# Refining a minibinder against a Spo0A homolog

The target was a Stage 0 sporulation protein A (Spo0A) homolog from Eubacteriales, possibly a single domain of the full protein.

Target sequence: MDNKIKVLIVEDDDDFAFLVRQHIAKETDMECVGVAANPNDAIRLSCKLLPHIVLMDLNLSISDLDGVETAKNIRIQSGAKIIILTSLESVKIVEYAVKKAFASDYLFKSQFSILCDTIRQVAGGTTPHQILIRKLILEDLSSAERGVLELMIGNDIGIKSANKTISNQKTSILKKLGLKNTNELIKLLG

Its binding site combined an acidic cluster (D13, D14, D15), a largely hydrophobic helical surface (F16, F18, L19, bordered by Q22, H23 and K26) and a loop carrying S110, F112 and S113.

Starting binder sequence: SEIEERYERMSERQKEIAERALKEISRRYGIPEEEEEFRAVLFGAVSKGEYDEERIARLLRKLES

This is the structural model for those sequences.
């Protein structure tokens, strides 16, 4: 009965948010648990309502892609998976946003028809898009750094390097990914 | 179709709201006007009174700013 996919909408355009809510409401296997129009409410409601999926607009204010940092913080603080939903159809902007938000998928707002199917796929497990996005997120890591990353998320295979060398590579990984500590890395990539 | 039957049962005012909203939302977000899920969602909301004159008026004001 309460096995519905819980979806939070983060969108400051209340007409688009209304349309998305109506689309979700037609489906029996999902429900909209809330709508947030700004970064602070998005993080607060994500932590309070514990949605499975957050639909995240890239622009919650006029000019700065503040949806990207908000999405990353929602993932770290609530564990929700992020689907970016954007009017910005620039390949470079989308690539940047997906990488920096550690998003699970993205859709253009013009792709309205496949929204609920995308929600189901992301909620149901690991998708091909998630695998490709992970490769993109990790593309700047060296082979050695990728090995240390696996150790940091708990997939250790017997690394015998000196503690100082591993510590330096952990610092480099965190810097390249823009993360504060190993706990954030585990939450986003583990 | 069920979408067309729903449209035909709407009042003339509801049809006017539906047609205007379909055009303006399509233009604003790039959703094709003929897309069946979009039409089903919008016409459903209009027919139930959940998308009304107040909502379309608000949308149009946003386009002027």
């Amino acid at each position: 009965m309460d096995n519905k996919i819980k979806v939070l909408i983060v969108e400051d355009d209340d007409d688009f948010a209304f349309l998305v809510r109506q689309h979700i409401a037609k489906e029996t296997d999902m429900e909209c648990v809330g709508v947030a129009a700004n970064p602070n409410d998005a993080i607060r409601l994500s932590c309070k309502l514990l949605p499975h999926i957050v639909l995240m607009d890239l622009n919650l204010s006029i000019s700065d892609l503040d949806g990207v940092e908000t999405a990353k913080n929602i993932r770290i603080q609530s564990g929700a998976k992020i689907i970016i939903l954007t009017s910005l159809e620039s390949v470079k902007i989308v690539e940047y946003a997906v990488k920096k938000a550690f998003a699970s998928d993205y859709l253009f707002k013009s792709q309205f028809s496949i929204l609920c199917d995308t929600i189901r796929q992301v909620a149901g497990g690991t998708t091909p898009h998630q695998i490709l996005i992970r490769k993109l997120i990790l593309e700047d890591l060296s082979s050695a750094e990728r090995g240390v990353l696996e150790l940091m998320i708990g997939n250790d295979i017997g690394i015998k390097s000196a503690n100082k060398t591993i510590s330096n590579q952990k610092t480099s990984i965190l810097k390249k990914l823009g993360l504060k500590n190993t706990n954030e890395l585990i939450k986003l990539l583990g | 179709s069920e979408i067309e039957e729903r449209y035909e049962r709407m009042s003339e005012r509801q049809k006017e709201i539906a047609e205007r909203a379909l055009k303006e939302i399509s233009r604003r977000y790039g959703i094709p006007e003929e897309e069946e899920e979009f039409r089903a969602v919008l016409f459903g909301a209009v027919s139930k009174g959940e998308y009304d004159e107040e909502r379309i008026a608000r949308l149009l004001r946003k386009l002027e700013s």

This 65-residue helical binder met the acidic cluster with R28, R55, R58 and K62. Its helix 3 lay against the target's helical surface, while its Y29 and I31 reached the target's loop.

All structures and effects described here came from a prediction model and may not reflect real binding. Each variant was made from the best design so far, called the working design, and compared with it. Mutations always refer to the binder.

## The helical face and the acidic cluster

The F38M+A40V+A45P+K48R variant seemingly had far lower predicted affinity than the starting design. Binder F38 had packed against target L19 and F112, and A45 against target F18 and Q22, while A40 and K48 had little or no contact. The variant could not be placed reliably on the target. Proline lacks the backbone NH that a helix needs, making A45P a plausible cause, though it was not tested alone.

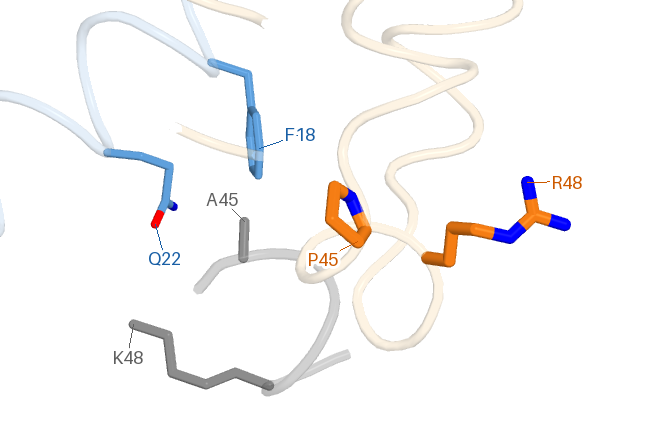
A45P and K48R overlaid on the earlier pose near target F18 and Q22, with old side chains gray, new ones orange and target residues blue. Dashes in these pictures mark polar contacts in a single prediction; the discussion ignores those that don't recur across predictions.

For R28K+I31V+E50F+K62R, binding was expected to be much weaker than the working design's. Binder R28 and K62 had formed salt bridges to the acidic cluster, I31 had rested on target S110 and F112, and E50 had hydrogen-bonded to target Q22. Both positive charges were kept, but valine is shorter than isoleucine and phenylalanine cannot make that hydrogen bond. With no dependable complex to inspect, the cause remained open.

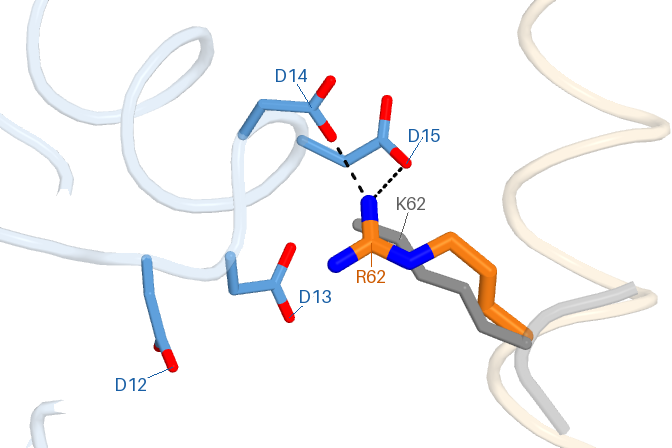
K62R beside target D12, D13, D14 and D15.

With R58K, predicted binding suffered severely. Binder R58 had formed a salt bridge with target D14, and the lysine version found no convincing binding mode. Lysine keeps the charge but lacks arginine's reach and its flat guanidinium group, which can offer a carboxylate two hydrogen bonds. This suggested that geometry mattered here as well as charge.

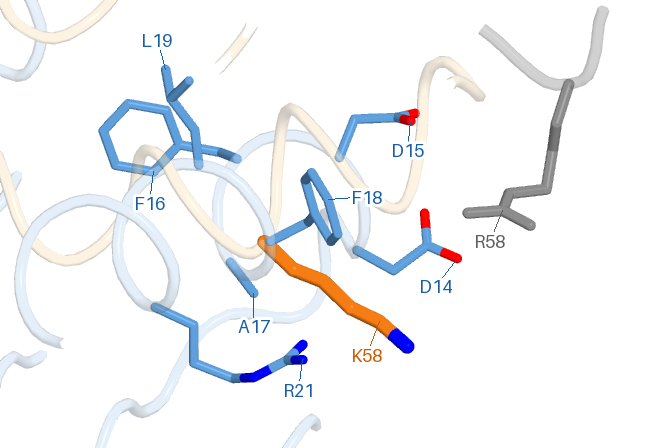
R58K overlaid on the earlier pose near target D14, D15 and F18.

The I31L variant's computed affinity appeared far below the working design's. Binder I31, in the loop after helix 2, had packed against target S110 and F112; with leucine, the binder's placement became uncertain. The two side chains are isomers that branch at different carbons, so the fit or the loop's conformation probably depended on isoleucine's shape.

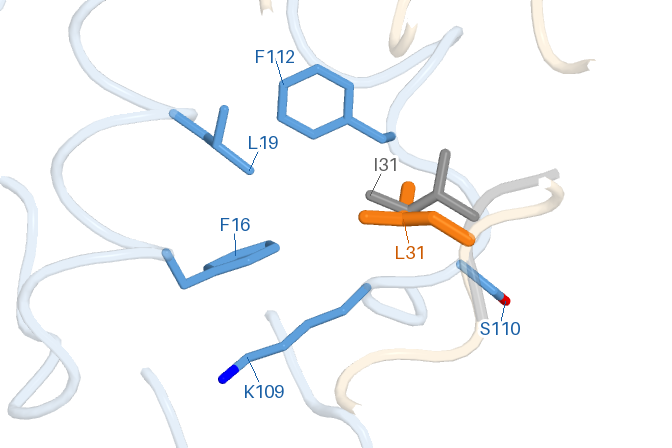
I31L near target F16, S110 and F112.

For R28M+E37K+F38W+R55L, the model anticipated much weaker binding. The mutations removed the salt bridges from binder R28 to target D13 and from R55 to target D15, reversed a charge beside target S113, and enlarged the ring lying on target L19 and F112. No trustworthy complex emerged. Crowding or lost charge pairing could each have contributed.

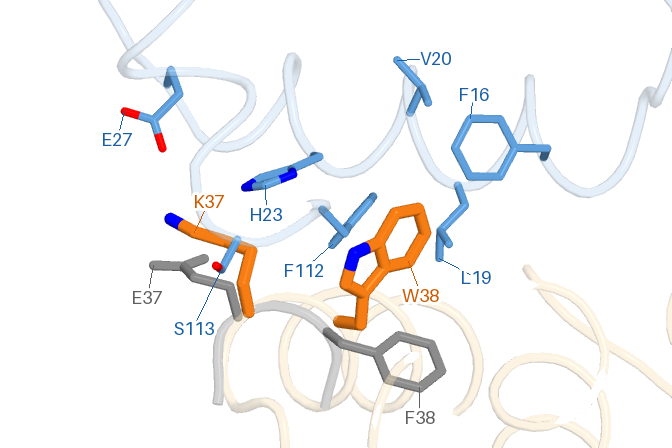
E37K and F38W overlaid on the earlier pose near target L19, H23, F112 and S113.

## Helix 2 and the neighboring helices

With I25V, predicted binding improved, and this variant became the working design. Position 25, in helix 2, only grazed target L19 both before and after. The gains appeared one turn along, where binder Y29 now packed against target L19 and hydrogen-bonded to the backbone of target F16. Removing one methyl group may have let the tyrosine settle closer.

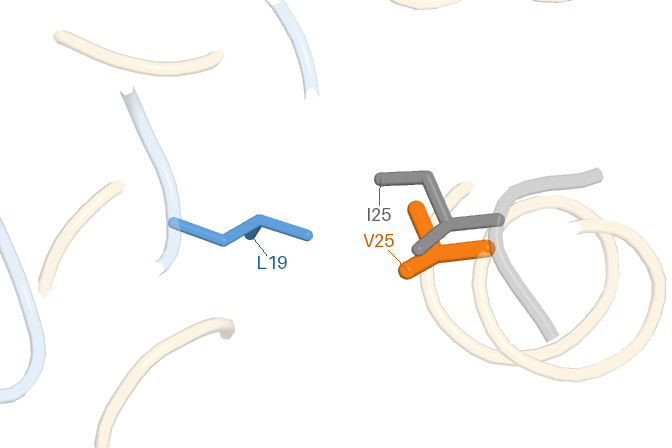
I25V beside target L19.

The E35R+F38A variant seemingly had much lower predicted affinity than the new working design. Binder E35 had hydrogen-bonded to target S113, and F38 had packed against target F112. Alanine leaves little to cover an aromatic ring, and arginine changes both charge and length. Either might explain why the variant lacked a well-defined position on the target.

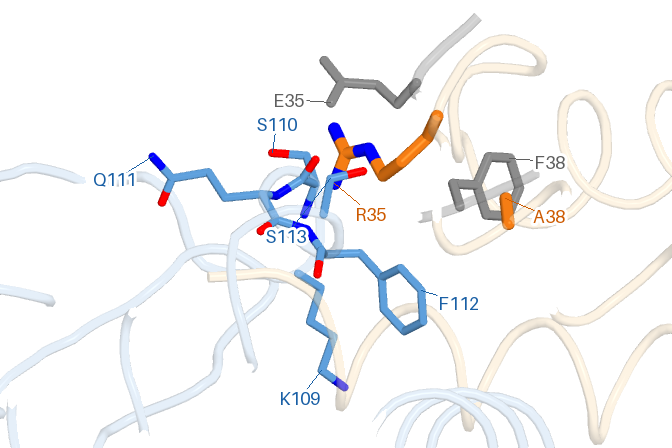
E35R and F38A overlaid on the earlier pose near target F112 and S113.

For A40F+A45R+R58L+L59A, binding was expected to be far weaker. Binder A40 had brushed target K26 and A45 had sat against target F18, and both became bulky. In helix 4, R58 lost the charge that paired with target D14, and L59 lost much of the side chain that rested on target D15. The docking was unreliable. R58L was a natural suspect, given that even lysine had been unfavorable there.

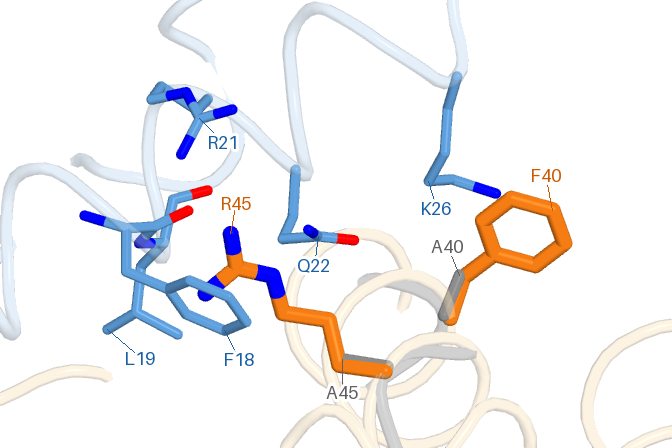
A40F and A45R overlaid on the earlier pose near target F18, Q22 and K26.

As for R6L+K23R+R28Q+S47A, modelled binding improved, and all four mutations were carried forward. Binder positions 6, 23 and 47 had no stable target contact before or after, and Q28 gave up the arginine's salt bridge to target D13. Helix 4 meanwhile changed partners: R55 gained target D14 and R58 gained target D15, while K62 lost target D14. That rearrangement may have helped, but no single mutation could be credited. The bridge from position 28 was evidently dispensable in this setting.

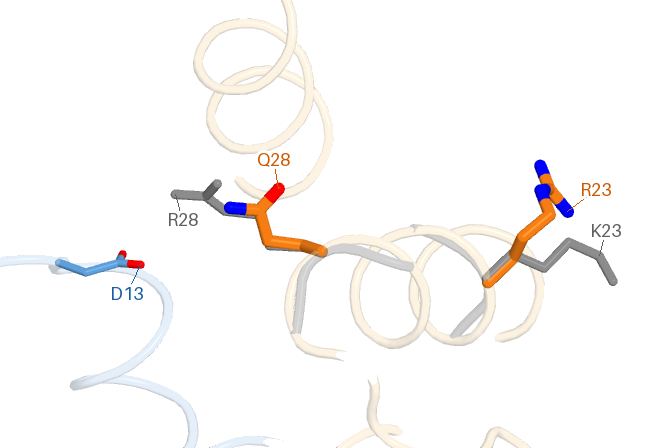
R28Q and K23R, shown with target D13.

## Around target F18 and S113

The Y51R+R55I variant's predicted affinity fell far below the updated working design's. Binder Y51 and R55 had both packed against target F18, and R55 had also bridged to target D14 and D15. Replacing them removed an aromatic partner and a well-placed charge together, which plausibly explained the absence of a credible complex.

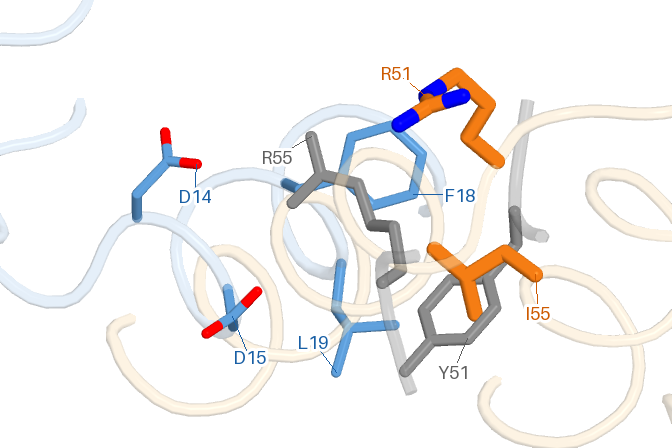
Y51R and R55I overlaid on the earlier pose near target D14, D15 and F18.

For E37L+R58M, much weaker binding was expected. Binder E37 had hydrogen-bonded to target H23 and packed against target S113, and R58 had paired with target D14 and D15. The hydrophobic replacements could supply neither the hydrogen bond nor the salt bridges, and the binding mode became uncertain. Removing E37's charge from near target E27 was apparently not enough to compensate.

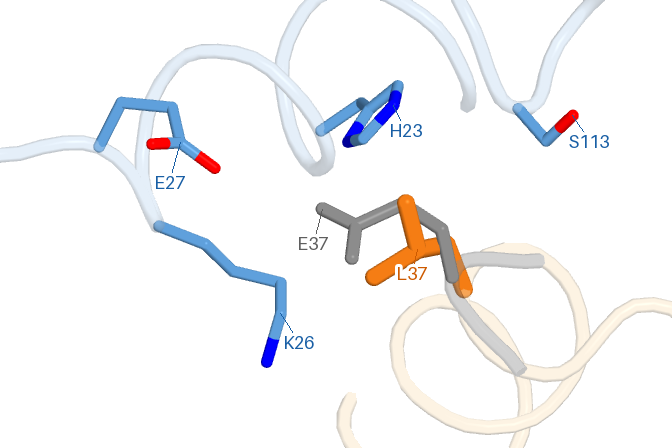
E37L near target H23, K26, E27 and S113.

With E34D, predicted binding was essentially unaffected, and the working design kept E34. Neither acid made a lasting target contact from this loop position, so shortening the side chain presumably changed little.

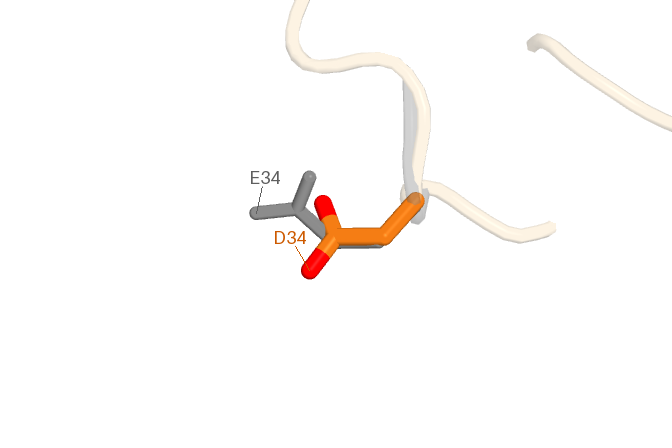
E34D, with no target residue close enough to be drawn.

The E35S+F38L variant seemingly had higher computed affinity, and it became the working design. Binder S35 kept the hydrogen bond to target S113, and L38 still packed against target F112. Nearby, binder E37 gained packing on target F112 and a hydrogen bond to target S113, and no longer sat close to the like-charged target E27. Binder A40 now rested on target K26, although A45 and E50 lost their contacts with target Q22. The smaller side chains may have let helix 3 reseat, but their separate effects were unknown.

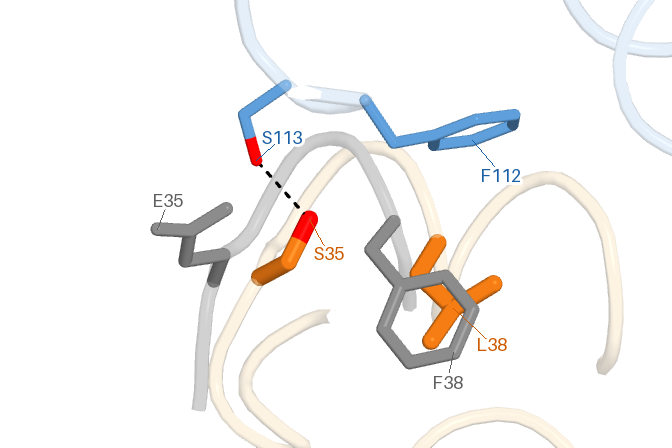
E35S and F38L beside target F112 and S113.

## The binder's central loop and helix 4

For G30A+R55E, binding was expected to be far weaker than the working design's. Binder G30 had only skimmed target S110, whereas R55 had formed a salt bridge with target D15 and leaned on target F18. No reliable arrangement was found. Glutamate facing the acidic cluster probably caused repulsion, though losing glycine's backbone freedom could also have strained the loop.

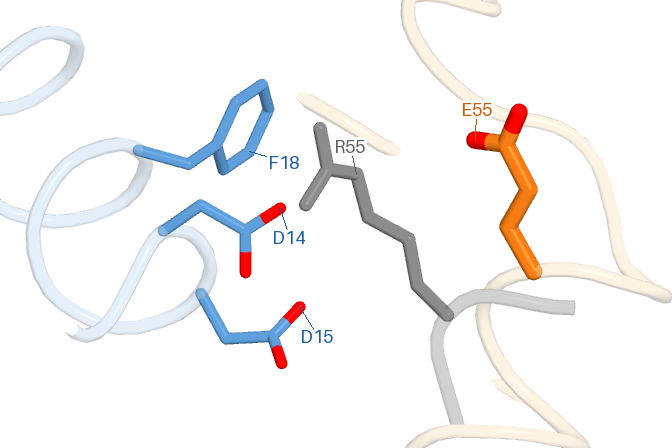
R55E overlaid on the earlier pose near target D14, D15 and F18.

With G30K+I31E, predicted binding suffered heavily. These mutations placed charges where binder G30 had lain near target S110 and I31 had packed against target S110 and F112. The model could not settle on a complex. A carboxylate is a poor partner for a phenyl face, which fitted the earlier sensitivity of position 31, but G30K may have shared the blame.

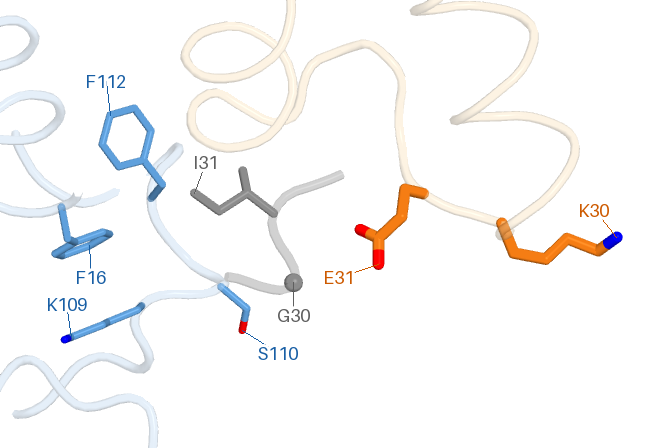
G30K and I31E overlaid on the earlier pose near target F16, S110 and F112.

E34D, tried again on the current working design, seemingly left predicted affinity about the same and was not kept. As before, neither side chain engaged the target in any steady way.

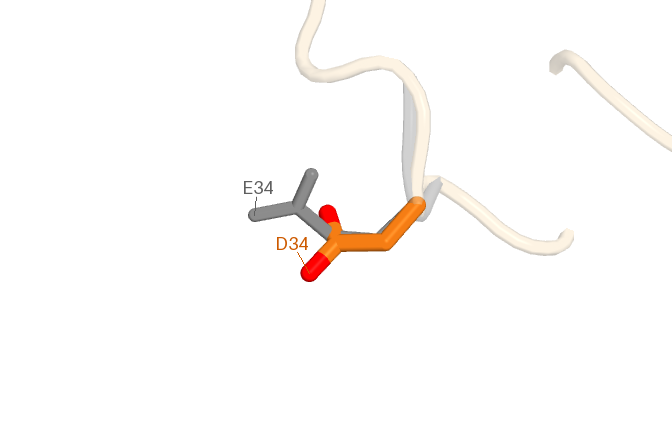
E34D, with no target residue within drawing range.

For A45R+K62E, the model anticipated much weaker binding. Binder K62 had bridged to target D13 and D15, so glutamate would be expected to turn attraction into repulsion. Arginine also added bulk where A45 had fitted against target F18. The variant had no dependable docked position, and the two effects could not be separated.

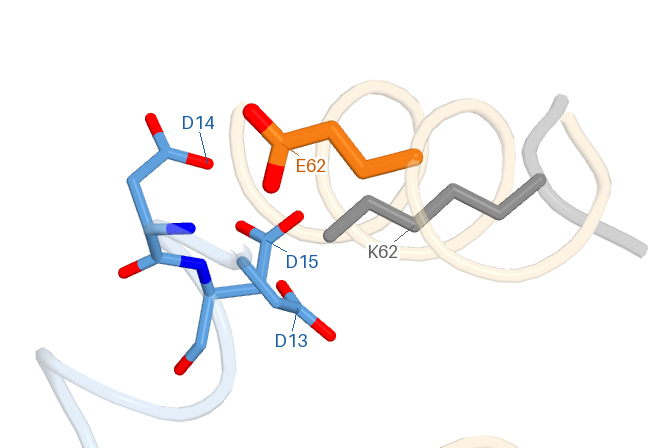
K62E overlaid on the earlier pose near target D13, D14 and D15.

With E37N+R55P, computed binding dropped sharply. Binder E37 had packed against target H23, F112 and S113 and hydrogen-bonded to the last, contacts that the shorter asparagine might not reach. Proline removed R55's salt bridge to target D15 and probably disturbed helix 4. The placement was too uncertain to show which mattered more.

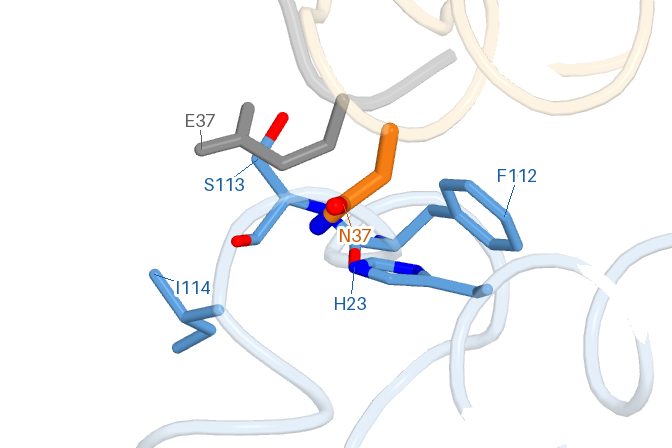
E37N overlaid on the earlier pose near target H23, F112 and S113.

## The assembled interface

The best design carried R6L+K23R+I25V+R28Q+E35S+F38L+S47A. It had a confidently modelled interface and was predicted to bind far better than the starting design.

Final binder sequence: SEIEELYERMSERQKEIAERALREVSRQYGIPEESEELRAVLFGAVAKGEYDEERIARLLRKLES

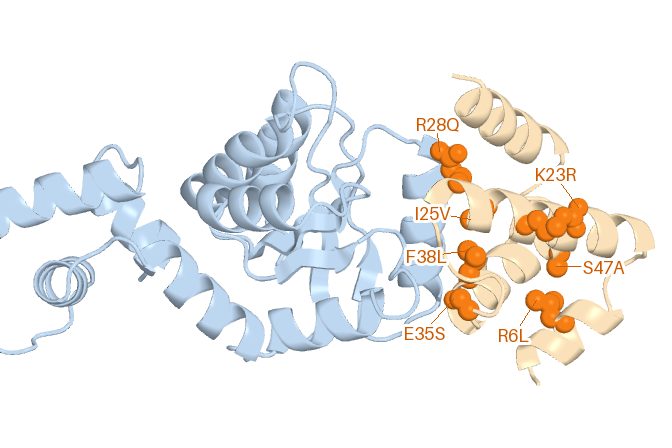
The final complex, with the target pale blue, the binder pale orange and side chains that differ from the start as orange spheres.

At the target's D13–D15 cluster, the predictions favored positive side chains from helix 4: R55, R58 and K62. Arginine specifically was preferred at 58, while position 28 could do without a charge.

On the hydrophobic surface, they favored binder Y29 against target F16 and L19, hydrogen-bonding to target D13, with the compact V25 nearby. Binder V41 and L42 also covered target L19, and A45 and Y51 met target F18, although these four were never changed alone.

At the target's F112 and S113, the favored combination was isoleucine at binder position 31, a medium-sized hydrophobic leucine at 38, and the hydrogen-bonding S35 and E37.

The predictions argued against swapping I31 or R58 even for close relatives. With less certainty, since these changes came in combinations, they also disfavored acidic or uncharged replacements for the basic residues of helix 4, prolines within the contacting helices, bulk at 45, and very large or very small side chains at 38.